# Fitting an antibody to the Fes SH2 domain

A protein surface rich in charged and polar side chains poses a problem of compensation. Each group that a binder buries gives up its contacts with water and needs a suitable partner in return. The site considered here, on the SH2 domain of the human tyrosine-protein kinase Fes/Fps, mixed such groups with hydrophobic side chains and exposed strand backbone. The binder was an antibody Fv.

Target sequence: WYHGAIPRAEVAELLVHSGDFLVRESQGKQEYVLSVLWDGLPRHFIIQSLDNLYRLEGEGFPSIPLLIDHLLSTQQPLTKKSGVVLHRAV

Starting Fv: VH: QVQLQESGAGLVKPSETLSLTCGVAGGSMSNAIWSWIRQPPGKGLEWIGEIYSSGRTNYNPSLKSRVTISVDTSKSQFSLKLSSVTAADTAVYYCARGDYYDEYSGSFDYWGQGTLVTVSS VL: DIQMTQSPSILSASVGDRVTITCRASQSIDDLLAWYQQKPGKAPTLVIYDAGKLHSGVPSRFSGTESGTEFTLTISSLQPDDFATYYCQQAYSTPYTFGQGTKLEIK

Here is the predicted structure of the unmutated complex.
């Protein structure tokens, strides 16, 4: 599911079904970004990195793979406001 | 719903430190990226820097050596310190919010009212 | 740093007119472009994000488009409330940078 520094514009071509996702590196922001198709539109969430932990809104994880595994296994929304849920790695 | 309010001294002497606080009401700080932006009178806007709810910061390189932004989530506040000010730092200072999911990352959906800080002897 | 160049600097128009304001980025910024409206003595307010998405509560007469590094804000039928200064802003990379502004005045 990690696609490196692919441009944000190319993400829409890779995501087909609601809940399809990938992780990329933002070329401009130098951040890891979780990109998810939801309600027909690509949604992009910055993965915060601080004190060797990675997080979105909730619990921090020591690696991005562990954060992704948690989100997939629990089916928790990425954020309360968005309601977005991960379904399938692309 | 989210409301931002800048506070701090409106007059600062040259070579001293400009210090501002932004109070955040009507929402959690954990869902956003918090920024300071300034506008010299009659001029355009300049982004100063940002702080994530996690404490991570990014600063404008033109100001980086003089800028500190900090957050206190328990008080729903974030702050700006700009050291060694000159007359060029006279501006209206705004605090602003960007959501960290894609619609608002790097964009500012809520702004404080702004506070004029004058640097003068 | 990414330079954002707006044109025109001043635009005179009448209520009911269709107006366009252009912003050009000095490099590719994807669709990460915002437009702000600012009235005298007030903070800016977000109008458009991601080049073409309307911020909540913004009237549908506002629209944004992009072509390469050129971005356009359009107001399809100008209303009295729309007379203000408009700024574009790239949201692609830090430091985030703004255009110099376009003052939209009543003719």
């Amino acid at each position: 599911w990690y696609h490196g520094a692919i441009p944000r514009a190319e993400v829409a071509e890779l995501l087909v079904h609601s809940g399809d996702f990938l992780v990329r590196e933002s070329q401009g922001k130098q951040e890891y970004v979780l990109s998810v198709l939801w309600d027909g539109l690509p949604r992009h969430f910055i993965i915060q990195s601080l004190d060797n932990l990675y997080r979105l809104e909730g619990e921090g994880f020591p690696s991005i793979p562990l954060l992704i595994d948690h989100l997939l296994s629990t089916q928790q929304p990425l954020t309360k406001k968005s309601g977005v849920v991960l379904h399938r790695a692309v | 719903q989210v409301q931002l309010q800048e506070s701090g001294a409106g007059l600062v002497k040259p070579s001293e430190t400009l210090s501002l606080t932004c109070g955040v009401a009507g929402g959690s700080m954990s869902n956003a990226i918090w920024s300071w932006i300034r506008q010299p009178p009659g001029k355009g806007l300049e982004w100063i820097g940002e702080i994530y709810s996690s404490g991570r910061t990014n600063y404008n390189p033109s100001l980086k050596s003089r800028v500190t932004i900090s957050v206190d989530t328990s008080k729903s506040q974030f702050s700006l310190k700009l050291s060694s000010v000159t007359a060029a730092d006279t501006a209206v200072y705004y605090c602003a919010r960007g959501d960290y999911y894609d619609e608002y990352s790097g964009s500012f959906d809520y702004w404080g009212q702004g506070t004029l800080v004058t640097v003068s002897s | 740093d990414i330079q954002m160049t707006q044109s025109p600097s001043i635009l005179s128009a009448s209520v009911g007119d269709r107006v366009t304001i252009t912003c050009r980025a000095s490099q590719s910024i994807d669709d990460l472009l915002a437009w702000y409206q600012q009235k005298p003595g007030k903070a800016p307010t977000l109008v458009i994000y991601d080049a073409g998405k309307l911020h909540s509560g913004v009237p549908s007469r506002f629209s944004g488009t992009e072509s390469g590094t050129e971005f356009t804000l359009t107001i399809s039928s100008l209303q009295p409330d729309d007379f203000a200064t408009y700024y574009c802003q790239q949201a692609y990379s830090t430091p985030y940078t703004f255009g110099q502004g376009t003052k939209l005045e009543i003719k």

Binder residues are marked HC (heavy chain) or LC (light chain), unmarked residues belong to the target, and numbering is sequential along each chain. All structures and effects described here were computed, and none was confirmed by experiment.

In the starting model, CDR-H3 lay along target H44 to Q48, LC D31 and LC D50 formed salt bridges with target R8, and CDR-L3 met the target loop at G28 and K29. Each mutant was built on and compared with the reference, meaning the best design up to that point.

## The light-chain rim and the target strand

LC L32->Y was predicted to be neutral. The tyrosine kept the CDR-L1 contact with target R8 and also reached K29. Elsewhere HC Y101 gained hydrogen bonds while HC S54 lost its bonds to target Q48. The larger ring brought no net advantage, and leucine stayed.

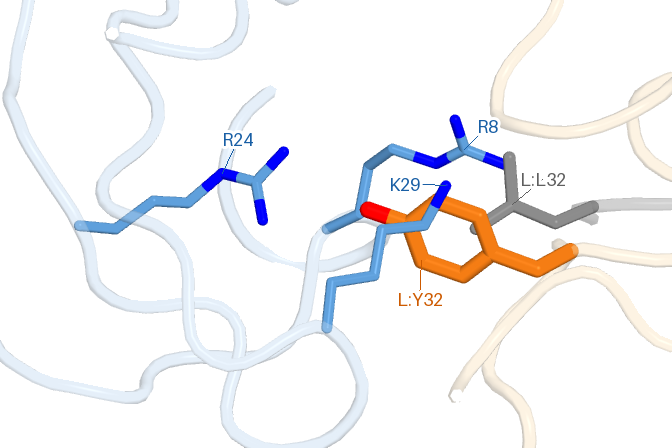
LC L32->Y is shown near target R8, R24 and K29, with the old side chain gray, the new one orange and target residues blue. Here and below, any dashes link polar atoms that lie close in one sampled model; the discussion ignores those that don't recur across predictions.

HC S54->D/HC Y101->L/HC S105->H/LC Y92->F was also neutral in the calculation. The histidine packed against target K29 and I46, the phenylalanine reached Q27, and the leucine lay on Q48 and L56, whereas its predecessor had met F45 and K81. The aspartate gave up hydrogen bonds to Q48, so gains and losses may have cancelled. The starting design remained the reference.

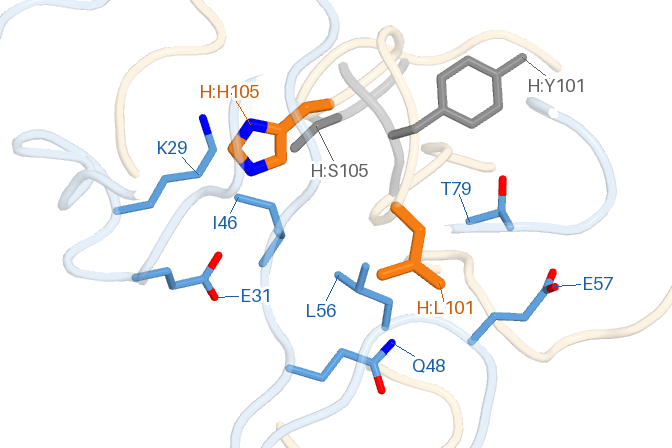
HC Y101->L and HC S105->H appear with target K29, I46, Q48 and L56.

HC S54->E/HC Y104->Q/LC A91->Q was slightly favored by the calculation and became the reference. The glutamate touched target L50, HC Q104 had no steady partner, and LC Q91 preserved a backbone hydrogen bond to K29. The binder shifted, pairing the backbone of HC Y101 with that of target I46. This strand-like pairing may have mattered more than any new side chain.

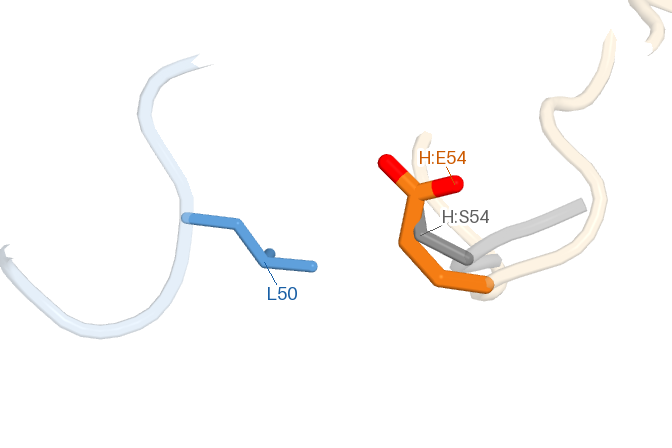
HC S54->E is shown beside target L50, with the old binder laid onto the new pose.

HC Y100->A was predicted to be beneficial and was retained. Alanine lost the ring's packing against target Q48 but kept the backbone hydrogen bond to it, and HC N31 came to rest on E57. In the shifted pose, the ring may have been more awkward to accommodate than its contact was worth.

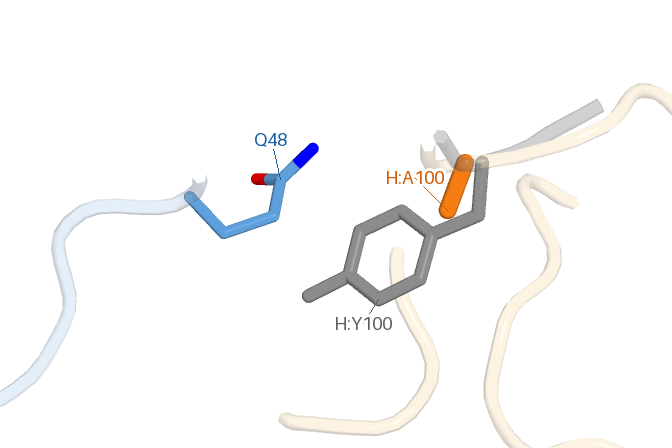
HC Y100->A is shown next to target Q48.

The calculation favored HC Y101->L/HC D102->L/LC Y92->F, and all three were carried forward. HC L101 maintained the backbone pairing with target I46. HC L102 exchanged a salt bridge to R43 for packing on F45, and LC F92 extended from G28 to Q27. Covering an aromatic ring with leucine can repay more than an exposed ion pair, although that substitution was not tested alone.

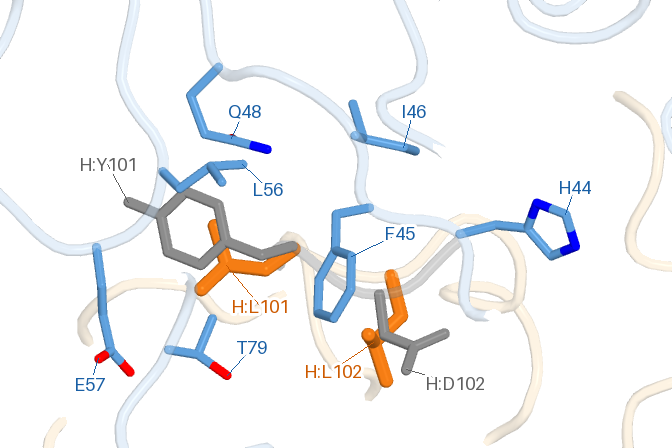
HC Y101->L and HC D102->L appear with target F45, I46, Q48, L56 and E57.

## The target helix and the heavy-chain loops

LC D30->E was predicted to be beneficial and entered the reference. Aspartate had only rested against target R8, whereas glutamate also touched P7 and hydrogen-bonded to the R8 backbone. Since the charge was unchanged, the extra methylene probably supplied the reach needed at the start of this helix.

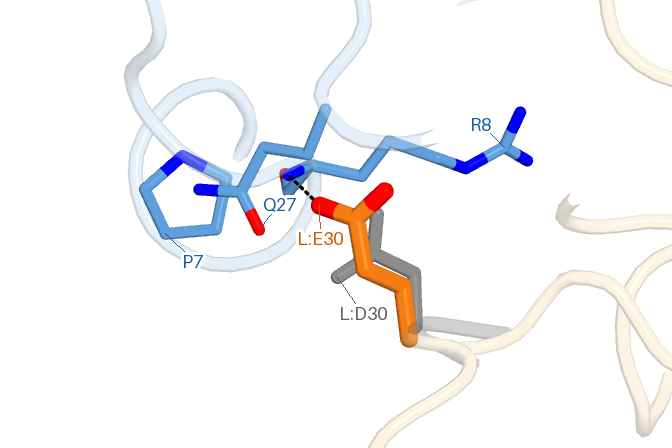
LC D30->E is shown with target P7, R8 and Q27.

The reversion HC E54->S was computed to be neutral, so glutamate remained. Both side chains lay against target L50, suggesting that this CDR-H2 contact depended little on length or charge.

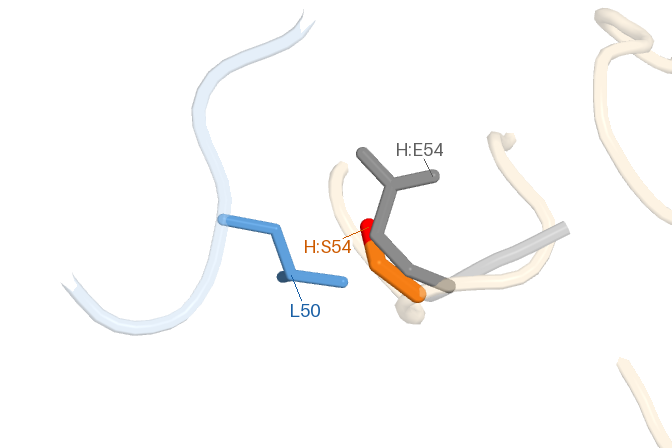
HC E54->S is shown beside target L50.

HC A100->T/HC E103->S/LC L32->Y was strongly disfavored by the calculation and was discarded. The binder could no longer be placed reliably, so only the old contacts could be interpreted. HC E103 had bridged target R8 and R24 while pairing its backbone with H44. Serine lacks both the charge and the reach to join those arginines, making it a likely cause, though the other substitutions may have contributed.

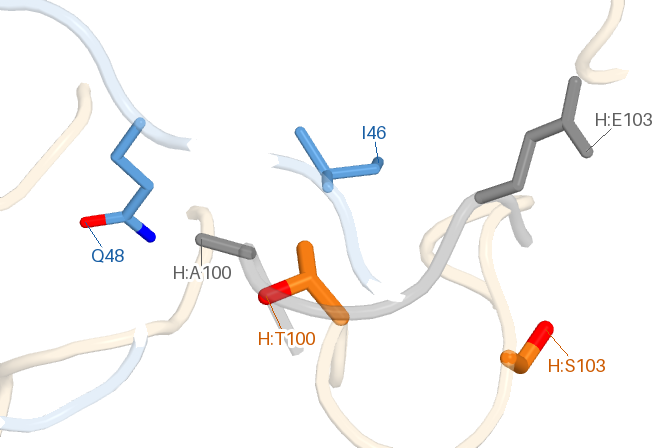
HC E103->S and HC A100->T appear with target I46 and Q48, with the old binder laid onto the new pose.

HC L102->E/HC Q104->Y/LC F92->Y was predicted to be deleterious and was dropped. HC E102 regained the salt bridge to target R43 and still touched F45, HC Y104 only grazed R8, and LC Y92 kept its loop contacts. However, HC L101 lost its packing on L56, and HC E103 its packing on H44. A carboxylate beside F45 may have unsettled the neighboring CDR-H3 residues.

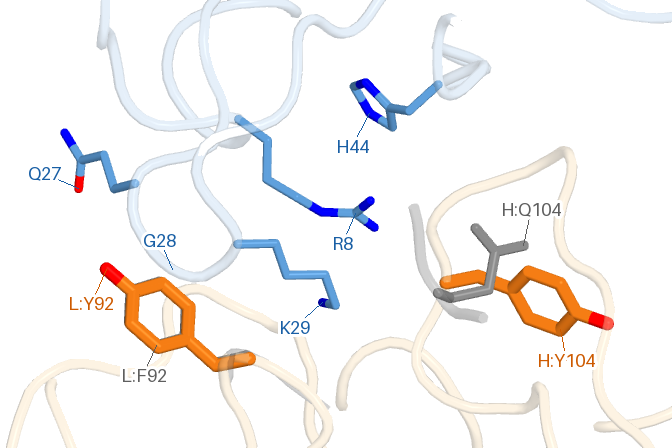
LC F92->Y and HC Q104->Y appear with target R8, Q27, G28, K29 and H44.

HC L101->N made no appreciable difference to the prediction, and leucine was kept. Asparagine replaced packing on target Q48, L56 and E57 with a hydrogen bond to Q48 and contact with T79. The backbone pairing with I46 survived, which may explain why such different side chains served equally well.

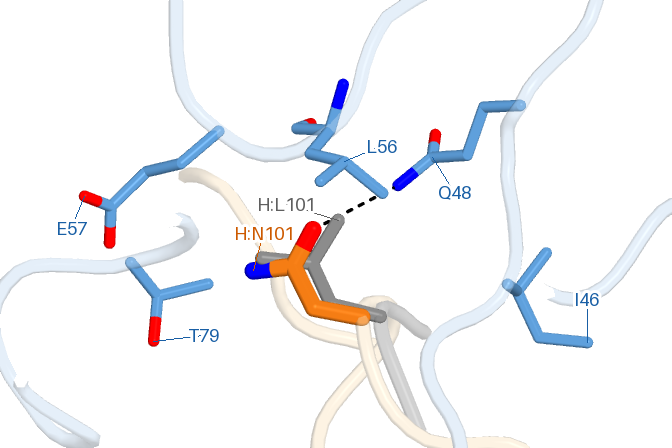
HC L101->N is shown among target I46, Q48, L56, E57 and T79.

## The charged patches around target K29 and R8

HC S105->K/LC Q91->A was favored by the calculation and became the reference. Serine had scarcely reached target K29, but lysine lay along it and formed a salt bridge with E31. LC A91 held the same backbone bond to K29 with less bulk, and HC E103 gained packing on R8. Either substitution could have supplied the benefit.

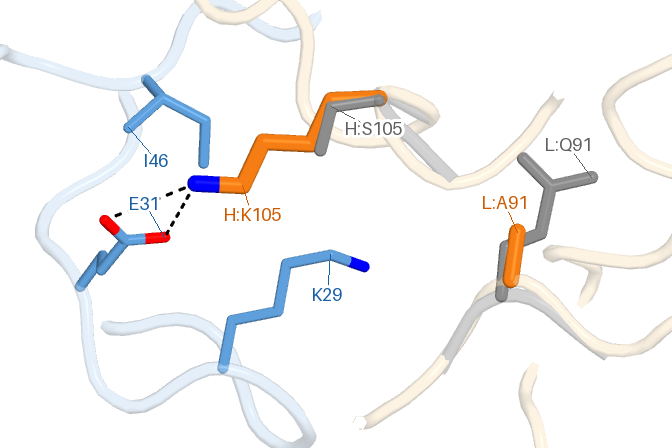
HC S105->K and LC Q91->A appear with target K29, E31 and I46.

HC L102->S/LC D31->Q/LC L32->D was predicted to be strongly deleterious and was not kept. The model gave no dependable arrangement of the complex. The replaced residues had provided packing on target F45, a salt bridge to R8 and nonpolar cover for that arginine. Moving the negative charge one position along CDR-L1 evidently did not make up for their combined removal.

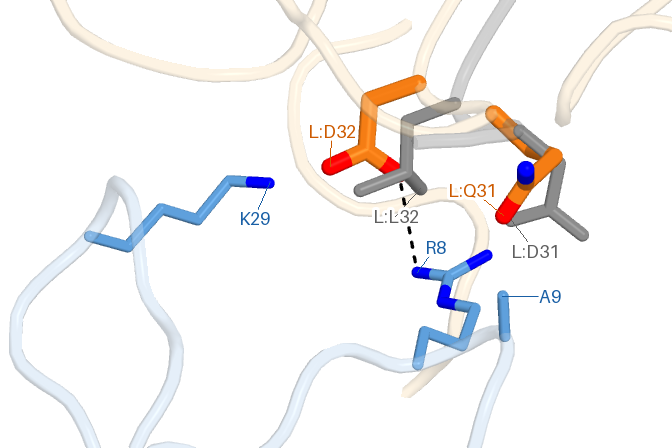
LC L32->D and LC D31->Q appear with target R8, A9 and K29.

The calculation disfavored HC Q104->T/LC D31->Y/LC S93->Y, leaving the reference unchanged. HC T104 had no stable contact, and LC Y93 lay on target G28 as serine had. LC Y31, however, merely brushed R8 and A9 where aspartate had formed a salt bridge with R8. Loss of that charge pair was the most plausible explanation.

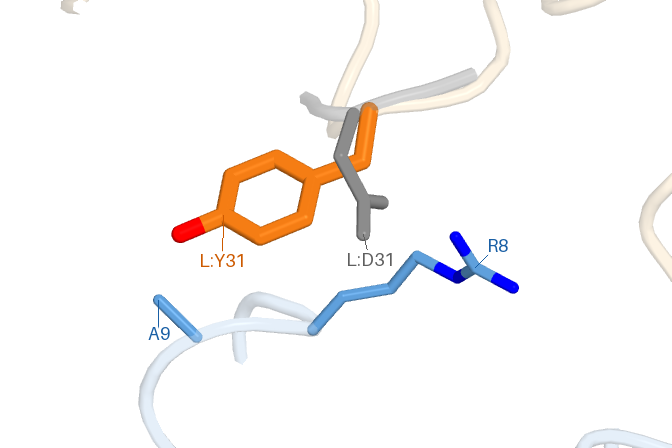
LC D31->Y is shown next to target R8 and A9.

HC S30->D/HC A32->Y/LC K53->L/LC T94->Y was predicted to be beneficial, and all four were adopted. Neither CDR-H1 position made steady contact before or after. In CDR-L2, leucine removed a positive charge near target R8 and packed against L41, while LC Y94 added contact with K29. Reduced repulsion and new packing probably outweighed the backbone hydrogen bonds lost by HC A100 and HC E103.

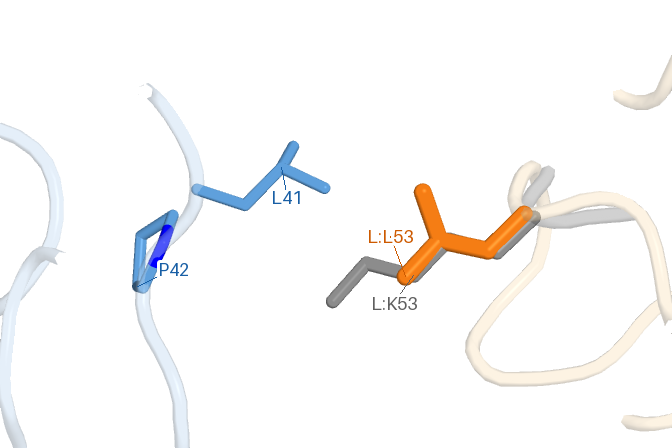
LC K53->L is shown with target L41 and P42.

LC D31->W/LC F92->S was strongly disfavored by the calculation and was set aside. Tryptophan covered target R8 and A9 but could not replace the salt bridge. Serine kept the backbone bond to K29 while losing the ring's contacts with Q27 and G28, and LC S93 also left G28. The size of the effect may reflect damage to two patches at once.

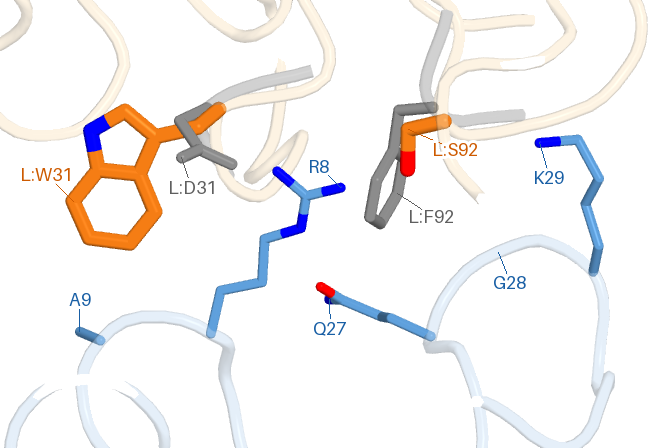
LC F92->S and LC D31->W appear with target R8, A9, Q27, G28 and K29.

## Where CDR-L3 and CDR-H3 meet

LC F92->Y on its own was predicted to be neutral, and phenylalanine stayed. Both rings lay across target Q27 and G28 with the backbone bonded to K29, so the added hydroxyl appeared to matter little.

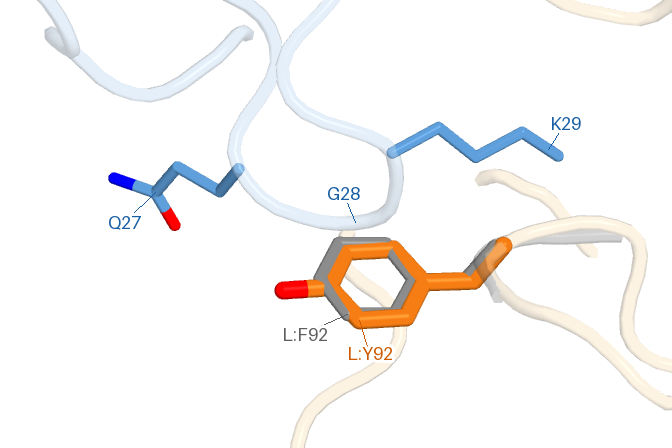
LC F92->Y is shown against target Q27, G28 and K29.

HC Q104->N/HC K105->H/LC A91->V was neither favored nor disfavored by the calculation and was not adopted. Asparagine found no steady partner, and valine preserved the backbone bond to target K29. Histidine packed on K29 but gave up the salt bridge to E31. That bridge thus seemed dispensable, perhaps offset by new hydrogen bonds to Q48 and a salt bridge from HC D99 to target K81.

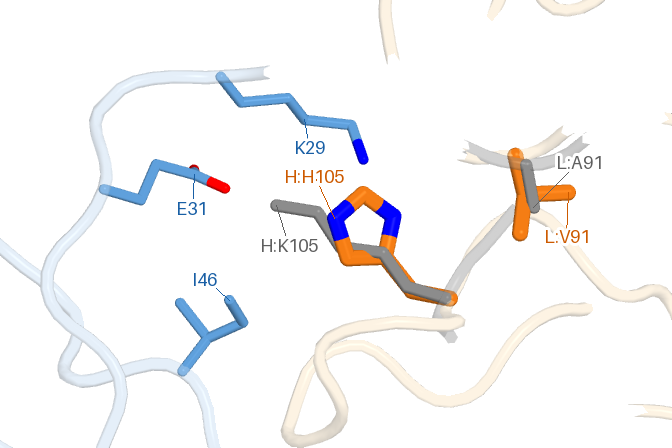
HC K105->H and LC A91->V appear with target K29, E31 and I46.

HC E103->W/LC A91->D was predicted to be strongly deleterious and was rejected. Tryptophan packed broadly against target R8, R24, S26, K29, V33 and H44 and kept the backbone pairing, but the salt bridges to both arginines were gone. LC D91 retained its backbone bond, while LC F92 and LC Y94 lost contacts with K29. Extensive packing apparently could not replace charge pairing, although the aspartate may have carried its own cost.

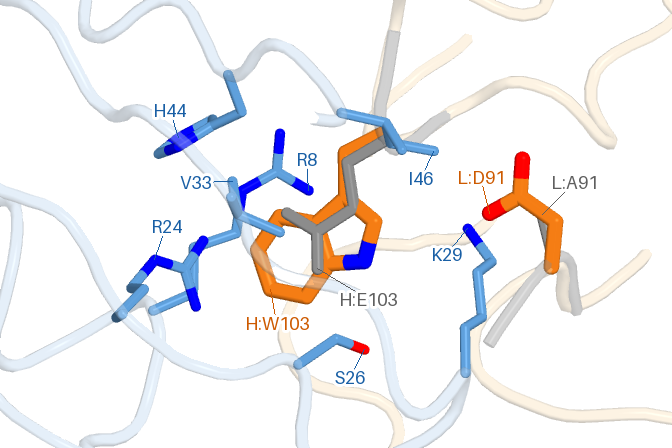
HC E103->W and LC A91->D appear with target R8, R24, K29, V33 and H44.

## The interface as a whole

The best design was the reference established by HC S30->D/HC A32->Y/LC K53->L/LC T94->Y, including the substitutions retained before it. The calculation strongly favored it over the starting Fv and modelled its interface with confidence.

Final Fv: VH: QVQLQESGAGLVKPSETLSLTCGVAGGSMDNYIWSWIRQPPGKGLEWIGEIYSEGRTNYNPSLKSRVTISVDTSKSQFSLKLSSVTAADTAVYYCARGDALLEQKGSFDYWGQGTLVTVSS VL: DIQMTQSPSILSASVGDRVTITCRASQSIEDLLAWYQQKPGKAPTLVIYDAGLLHSGVPSRFSGTESGTEFTLTISSLQPDDFATYYCQQAFSYPYTFGQGTKLEIK

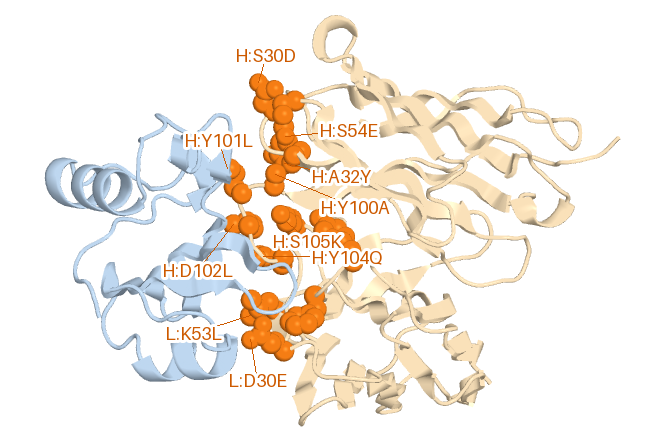
The final complex is shown with the target pale blue, the binder pale orange and the side chains that differ from the start as orange spheres.

Above all, the predictions favored acidic partners for the target's arginines: glutamate at HC 103 between R8 and R24, and aspartate at LC 31 beside R8, joined by LC D50, which was never varied. Glutamate at LC 30 reached the helix backbone. Nonpolar packing surrounded these charges, with leucine at HC 102 on target F45, leucine at LC 53 on L41, and aromatic rings at LC 92 and LC 94 against the loop from Q27 to K29.

Along the target strand, the favored designs paired the backbones of HC 101 and HC 103 with I46 and H44, and alanine was preferred to tyrosine at HC 100. The side chains at HC 54, HC 101 and HC 105 allowed some latitude. The features to avoid, inferred mostly from combined substitutions, were a positive charge near target R8, a polar residue against F45, loss of the ring at LC 92, and especially the exchange of an arginine-bound carboxylate for a neutral side chain, however well it packed.